# Refining a Minibinder Against a Recombinase Catalytic Domain

The starting design is a 94-residue minibinder that lays its second and third helices across its target, a resolvase/invertase-type recombinase catalytic domain-containing protein from Erysipelotrichales. All structures and binding effects here are computed, not measured.

Target sequence: MQKKIKILIYCRIGEQLSRNLLDYLVDQLKVSVIQNHMDIIGVIKKISTEKWLNSFEMRRLIISLVKKEITVIFVNYSSRISMFPATYDEFEMYCHVHDVLVSLFMI

Starting binder sequence: SDYQRRIMKAFRRFAKRVLRDFKRELERPGDTGSPRRRFIRLIRRFSSRFFREIRKAGKSHPRNPPEVGRLNVSFIRMIIELSRIFRRELRRRQ

The predicted pose of the binder on its target:
Amino acid sequence: MQKKIKILIYCRIGEQLSRNLLDYLVDQLKVSVIQNHMDIIGVIKKISTEKWLNSFEMRRLIISLVKKEITVIFVNYSSRISMFPATYDEFEMYCHVHDVLVSLFMI
Amino acid sequence: SDYQRRIMKAFRRFAKRVLRDFKRELERPGDTGSPRRRFIRLIRRFSSRFFREIRKAGKSHPRNPPEVGRLNVSFIRMIIELSRIFRRELRRRQ
Repeated sequence: MQKKIKILIYCRIGEQLSRNLLDYLVDQLKVSVIQNHMDIIGVIKKISTEKWLNSFEMRRLIISLVKKEITVIFVNYSSRISMFPATYDEFEMYCHVHDVLVSLFMI
Repeated sequence: SDYQRRIMKAFRRFAKRVLRDFKRELERPGDTGSPRRRFIRLIRRFSSRFFREIRKAGKSHPRNPPEVGRLNVSFIRMIIELSRIFRRELRRRQ
């Protein structure tokens, strides 16, 4: 059996009114991912008013990703735009150092 | 679909150019800076261009979840391949 790519989907939503639509779109992404021999290990959904991860939280997340053999984290494009750039760059670098790719997806 | 094929073909060529330019930069004498940080910047530029082209080509492209999902998956497979090539190149030069 070919080794499957294990992924985490990370979504931040901007408004409460779009939550049902976000859930539907994420479910459709899941279907496409599964049909392409990828394993979704987890889905994280956040509200846009929540702060981004601090250094401790980043390290804990990355350790968990490595432990679960997750090699890709999908971040929705609008979530990327709404973060402080320096914080996102730090997160991306930490991931890459641990062989975890951060990739964008479009909803 | 022809749309998906054209997009992926164009970005495969672009990925090859990015890697070639990156390899040439690593071979230059002197301070090349942080190769990992440079690679991450290239990946970010590549990603932004990819999603801009998706949006442009499918202007009235509705939120068609199955097609968008397939494009997202194709994109991540290219990113994974670029990362593997980058890691091999880094090891070879150290």

On binder helix 2, R36 and I40 meet target M93 and H96, R44 pairs with target D89 and E92, and F51 covers target L104 to M106. On helix 3, N72 hydrogen-bonds to the backbone of target M106, while I76, I79 and I80 rest on a largely nonpolar surface that includes target M38, V72, F74 and L101.

## Round 1: I76M

Checked in silico, I76M looks like a large upgrade and is kept. Methionine touches target M38, V72, F74 and S103, just as isoleucine does. Its flexible, unbranched chain may let helix 3 settle better: binder P66 now reaches target Q28, binder N72 meets target L29, and the backbone of binder R70 hydrogen-bonds to target S32.

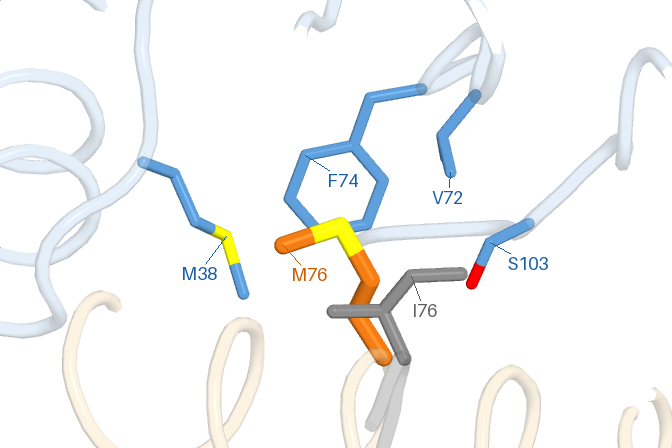
I76M, with the old side chain gray, the new one orange, and target M38, V72, F74 and S103 blue. These views use one predicted model apiece and draw its polar contacts as dashes; some don't hold up in repeat predictions, and the text doesn't count them.

## Round 2: S83D

S83D appears to improve predicted binding and is carried forward. This helix 3 position stays against target L101, and the aspartate adds a hydrogen bond to target H96, as does binder R87. A carboxylate is a good partner for histidine, which may outweigh the contacts lost with target M93 and Q28.

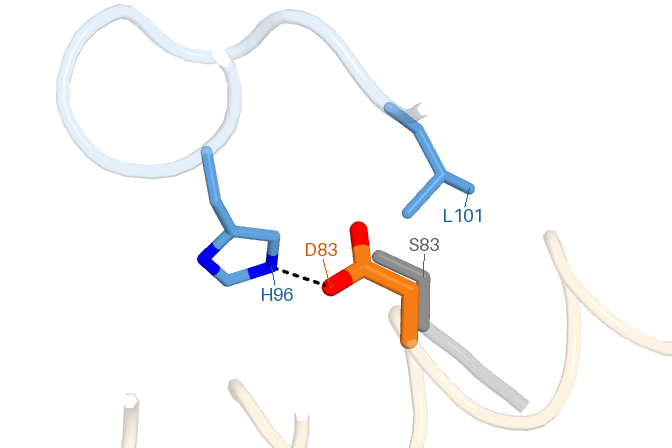
S83D beside target H96 and L101.

## Round 3: I40L and R77I

Versus the best design so far, the I40L/R77I variant is predicted to be the stronger binder, and both mutations stay. On helix 2, leucine keeps target E92 and H96 and regains M93. On helix 3, isoleucine trades a hydrogen bond to the backbone of target N36 for packing against that residue, while retaining target M38. Better nonpolar fit at either site could explain the gain.

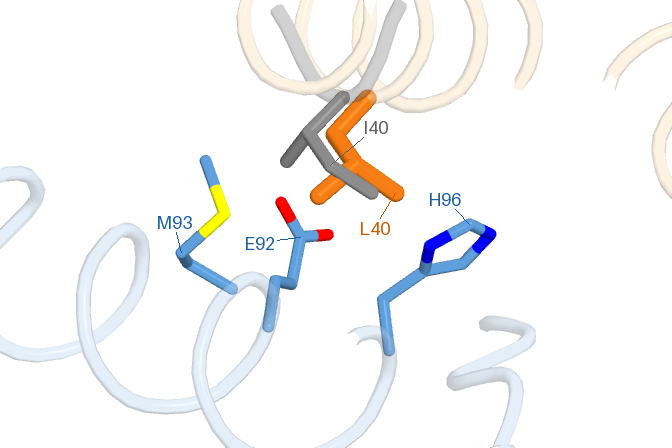
I40L with target E92, M93 and H96.

## Round 4: P66S

With P66S, the modeled binder appears to hold the target about as tightly, so proline stays. Near the start of helix 3, proline leans on target Q28, whereas serine only grazes Q28 and S32. That contact seems to contribute little.

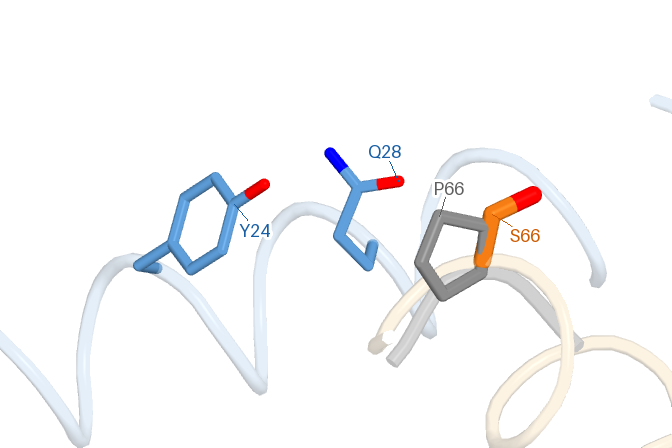
P66S near target Y24 and Q28.

## Round 5: M76L

When M76L is modeled, the complex is essentially unaffected, and methionine is retained. Leucine keeps target M38 and F74 but lets go of target V72. Another nonpolar side chain of similar size, also without isoleucine's branch next to the backbone, apparently serves as well.

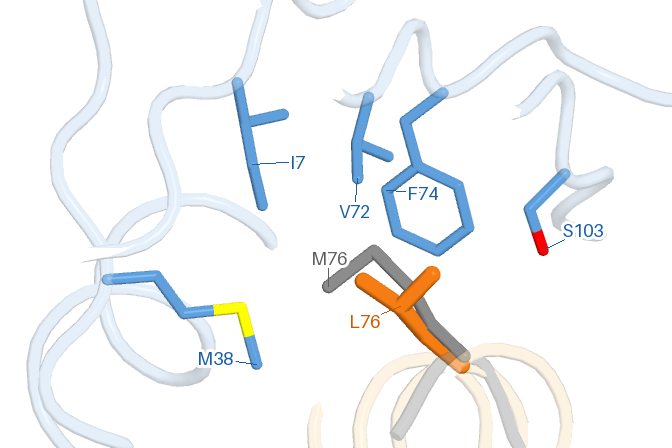
M76L among target I7, M38, V72, F74 and S103.

## Round 6: S48D, F51I and G69A

In silico, S48D, F51I and G69A together look like a wash and are not adopted. On helix 2, residue 48 only brushes target Y77 before and after, while I51 keeps target Y77 and M106 but loses the ring's reach to L104 and F105. On helix 3, alanine's methyl group firms up contact with target Q28 and L29. The effects may be small, or may cancel.

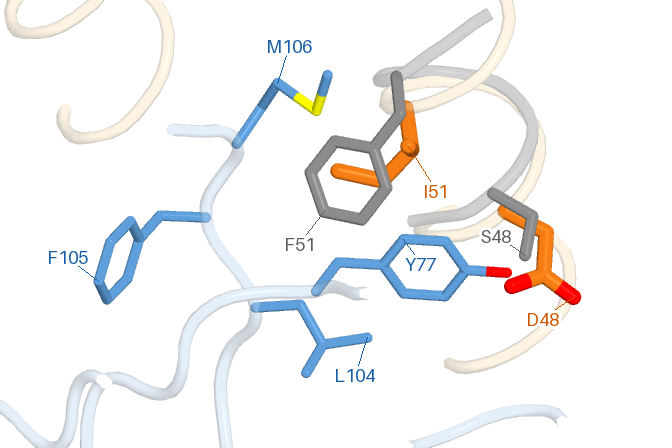
F51I and S48D with target Y77, L104, F105 and M106.

## Round 7: R84Q

R84Q appears to have no real effect on predicted binding and is set aside. The helix 3 arginine just skims target I5, and glutamine finds no lasting partner, so this peripheral charge seems dispensable.

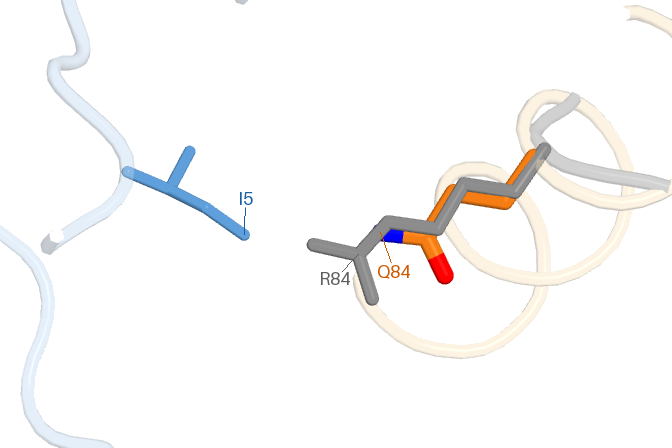
R84Q near target I5.

## Round 8: M76R

Against the best design so far, the M76R variant is computed to be the weaker binder and is dropped. Arginine keeps target F74 but leaves M38 and V72 for L104 and F105, hydrogen-bonding to target S103 and the L104 backbone. These bonds probably cannot repay the cost of placing a charge in a nonpolar patch.

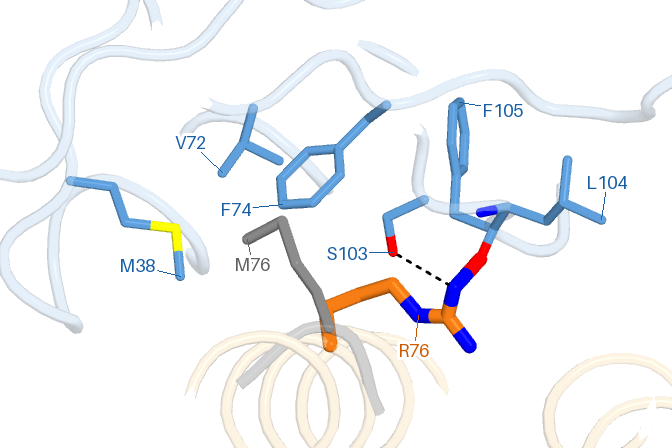
M76R among target M38, V72, F74, S103, L104 and F105.

## Round 9: I54G and I77T

With I54G and I77T, the binder is predicted to bind less tightly, and neither is kept. Glycine on helix 2 nearly abolishes contact with target M106, and threonine on helix 3 loses target N36 and scarcely reaches M38. Lost nonpolar surface at either site could be responsible, as could glycine's tendency to loosen a helix.

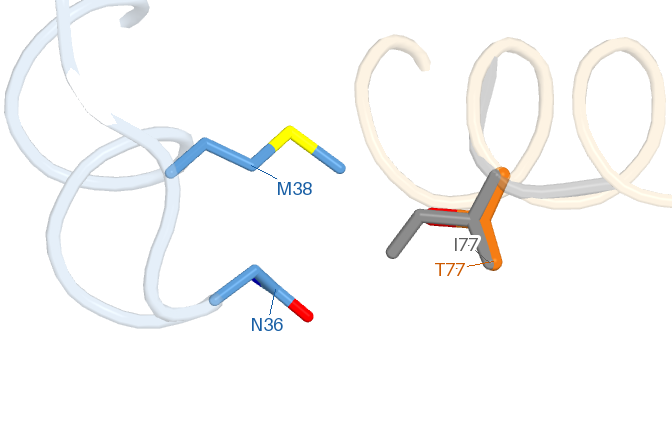
I77T beside target N36 and M38.

## Round 10: R41M, N72H and F86Y

When R41M, N72H and F86Y are modeled, the complex is strongly destabilized, and the set is discarded. Residue 41 on helix 2 has no lasting target contact in either form. On helix 3, histidine preserves asparagine's contact with target F105 and its bond to the M106 backbone, and tyrosine still lies against target H96. Some contacts elsewhere disappear, including that of binder P65 with target L25, but the local ones do not explain the loss.

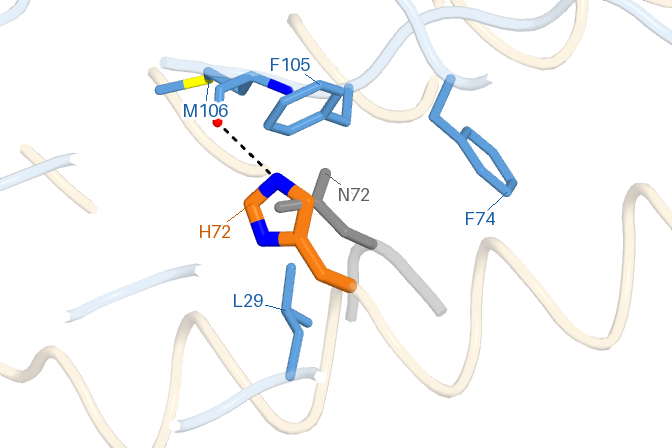
N72H with target L29, F74, F105 and M106.

## Round 11: R63G and P66S

Checked computationally, R63G with P66S looks like an even trade and is not retained. Glycine removes a hydrogen bond from the binder's loop to the backbone of target I107, and serine again loosens contact with target Q28. Neither interaction seems essential.

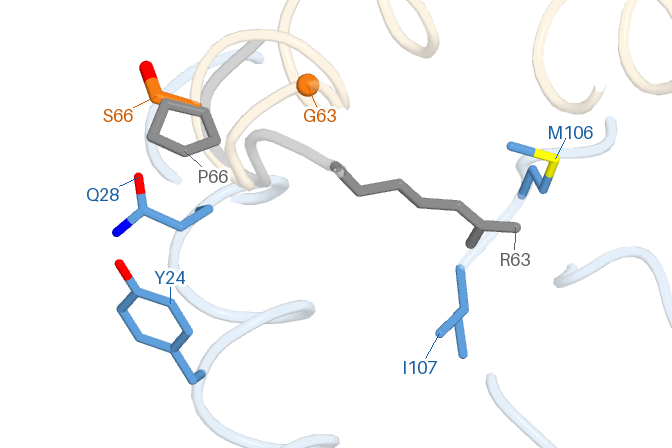
P66S and R63G near target Y24, Q28, M106 and I107.

## Round 12: I54Y and N72I

I54Y with N72I appears to impair predicted binding severely, and both are rejected. Tyrosine loses touch with target M106. Isoleucine still meets target F105, but its side chain cannot hydrogen-bond to the M106 backbone. The binder shifts, and its R36 abandons target M93 and H96 for a salt bridge with D99. Either the bulky ring or the missing bond could drive this movement.

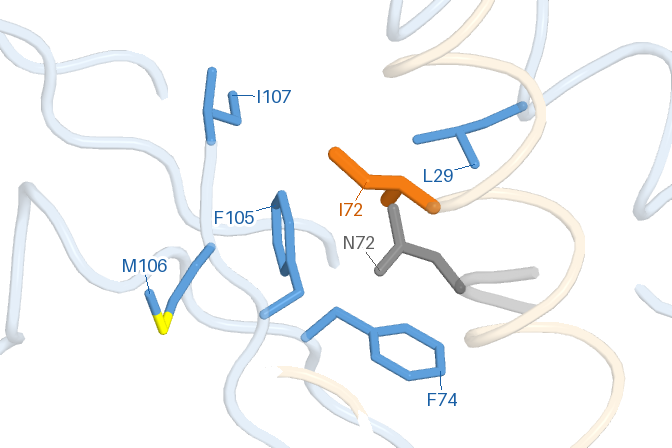
N72I with target L29, F74, F105, M106 and I107.

## Round 13: R44N, M76F and I79L

Versus the best design so far, the modeled R44N/M76F/I79L variant is probably the weaker binder, so it is dropped. Asparagine replaces the salt bridge to target D89 and the contact with Y88 by a hydrogen bond to E92. Phenylalanine keeps target F74 but exchanges M38 and V72 for S103 and F105, and leucine moves from target L101 to S103. Lost charge pairing and displaced packing are both plausible causes.

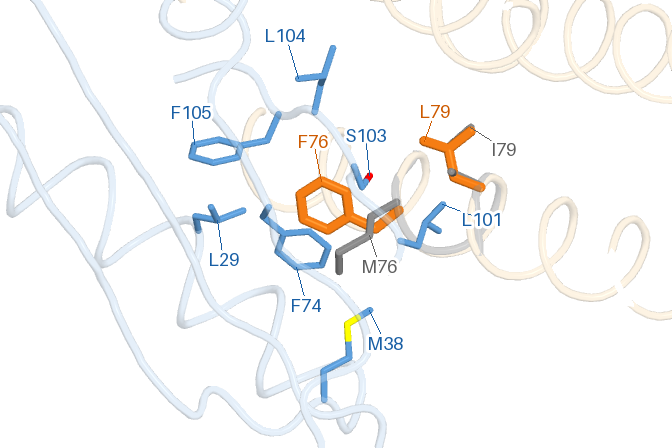
M76F and I79L with target residues including M38, F74, L101, S103 and F105.

## Round 14: I79V

With I79V, the binder is expected to bind about as tightly, and isoleucine remains. Valine is one carbon smaller yet still reaches target L101 from helix 3, which seems to be sufficient.

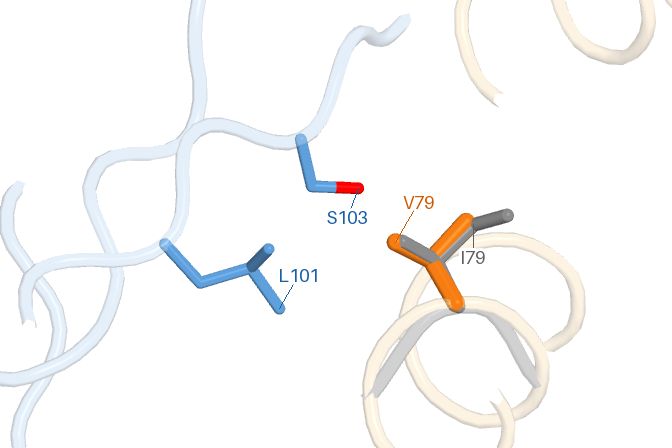
I79V beside target L101 and S103.

## Round 15: R44I

When R44I is modeled, the complex is greatly destabilized, so arginine stays. The salt bridge to target D89 and the contact with Y88 vanish, and isoleucine instead meets target R80, V102 and L104 as the binder shifts. Binder R36 again loses its hold on target H96. This single mutation suggests that the long, positive side chain helps fix helix 2 in place.

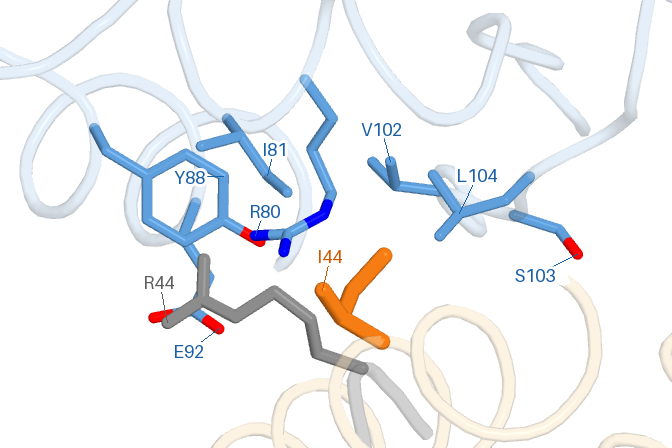
R44I with target residues including R80, Y88, E92, V102 and L104.

## Round 16: F86Y

Checked in silico, F86Y looks like a major downgrade and is discarded. Either ring lies against target H96, so the local contact offers no explanation. Far along helix 3, binder P65 loses target L25 and Q28, and binder R70 loses its backbone bond to target S32, hinting that the added hydroxyl disturbs how the helix sits. F86Y could therefore account for round 10, leaving its companions' effects unresolved.

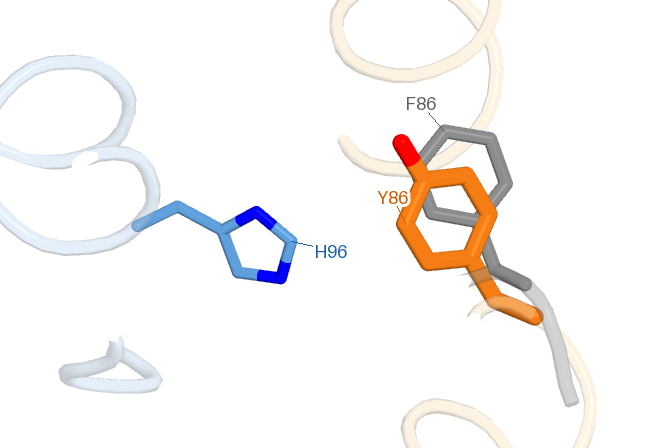
F86Y beside target H96.

## Round 17: F22A, R63G and P66S

F22A, R63G and P66S together appear to leave predicted binding unchanged and are not adopted. Residue 22 on helix 1 makes no persistent target contact as phenylalanine or alanine. The other mutations again remove the bond to target I107 and loosen contact with target Q28, consistent with a tolerant edge of the interface.

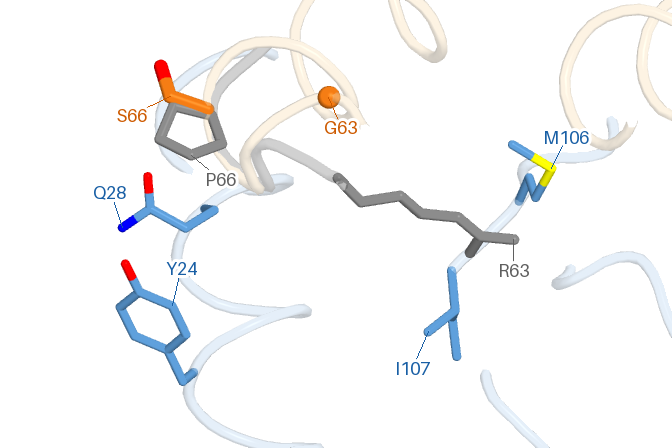
P66S and R63G with target Y24, Q28, M106 and I107.

## Round 18: R37N, S48D and P65A

Compared with the best design so far, the R37N/S48D/P65A variant is predicted to be the stronger binder, and all three are kept. On helix 2, asparagine maintains contact with target M93, and aspartate turns a glancing contact with target Y77 into a hydrogen bond. On helix 3, alanine keeps target Y24 and Q28 but releases L25, while nearby binder P62 gains target L21. The new bond may help, but S48D does not form it in round 6, and no mutation can be credited alone.

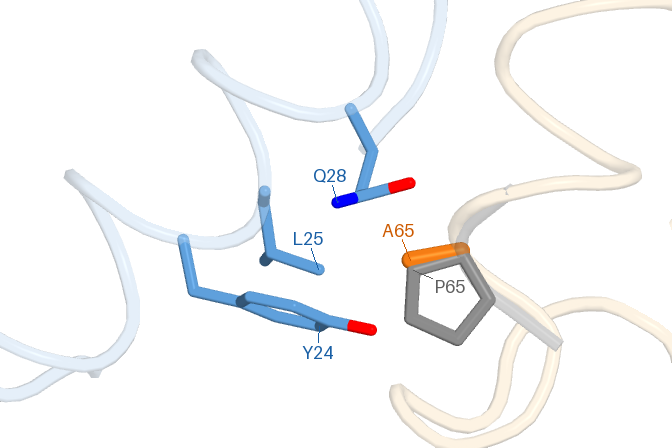
P65A near target Y24, L25 and Q28.

## What the target wants from a binder

The best design overall is that of round 18, carrying R37N, I40L, S48D, P65A, I76M, R77I and S83D. It is predicted to bind far better than the start, and its interface is modeled with confidence.

Final binder sequence: SDYQRRIMKAFRRFAKRVLRDFKRELERPGDTGSPRNRFLRLIRRFSDRFFREIRKAGKSHPRNAPEVGRLNVSFMIMIIELDRIFRRELRRRQ

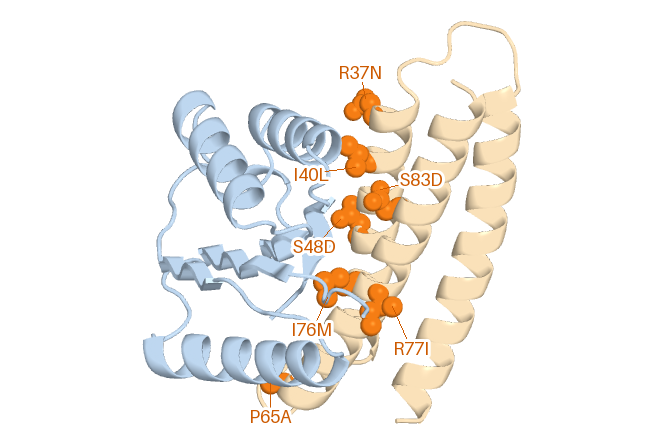
The final complex, with the target pale blue, the binder pale orange, and side chains that differ from the start as orange spheres.

The predictions favor a nonpolar center, with methionine or leucine at binder position 76 against target M38 and F74, and isoleucine or valine at 79 against target L101. Binder L40, I54 and I77 extend this packing, though their support comes from combined mutations.

Around that center, they favor arginine at binder position 44 facing target D89 and E92, and aspartate at 83 and phenylalanine at 86 beside target H96. The hydrogen bonds from binder R36 to target H96 and from binder N72 to the target M106 backbone also seem worth preserving. Binder positions 63, 66 and 84 tolerate the substitutions tried.

The predictions argue against arginine or a return to isoleucine at 76, a nonpolar replacement such as isoleucine at 44, and tyrosine at 86. They also disfavor shrinking 54 and 77 together, or pairing a bulky ring at 54 with a nonpolar residue at 72.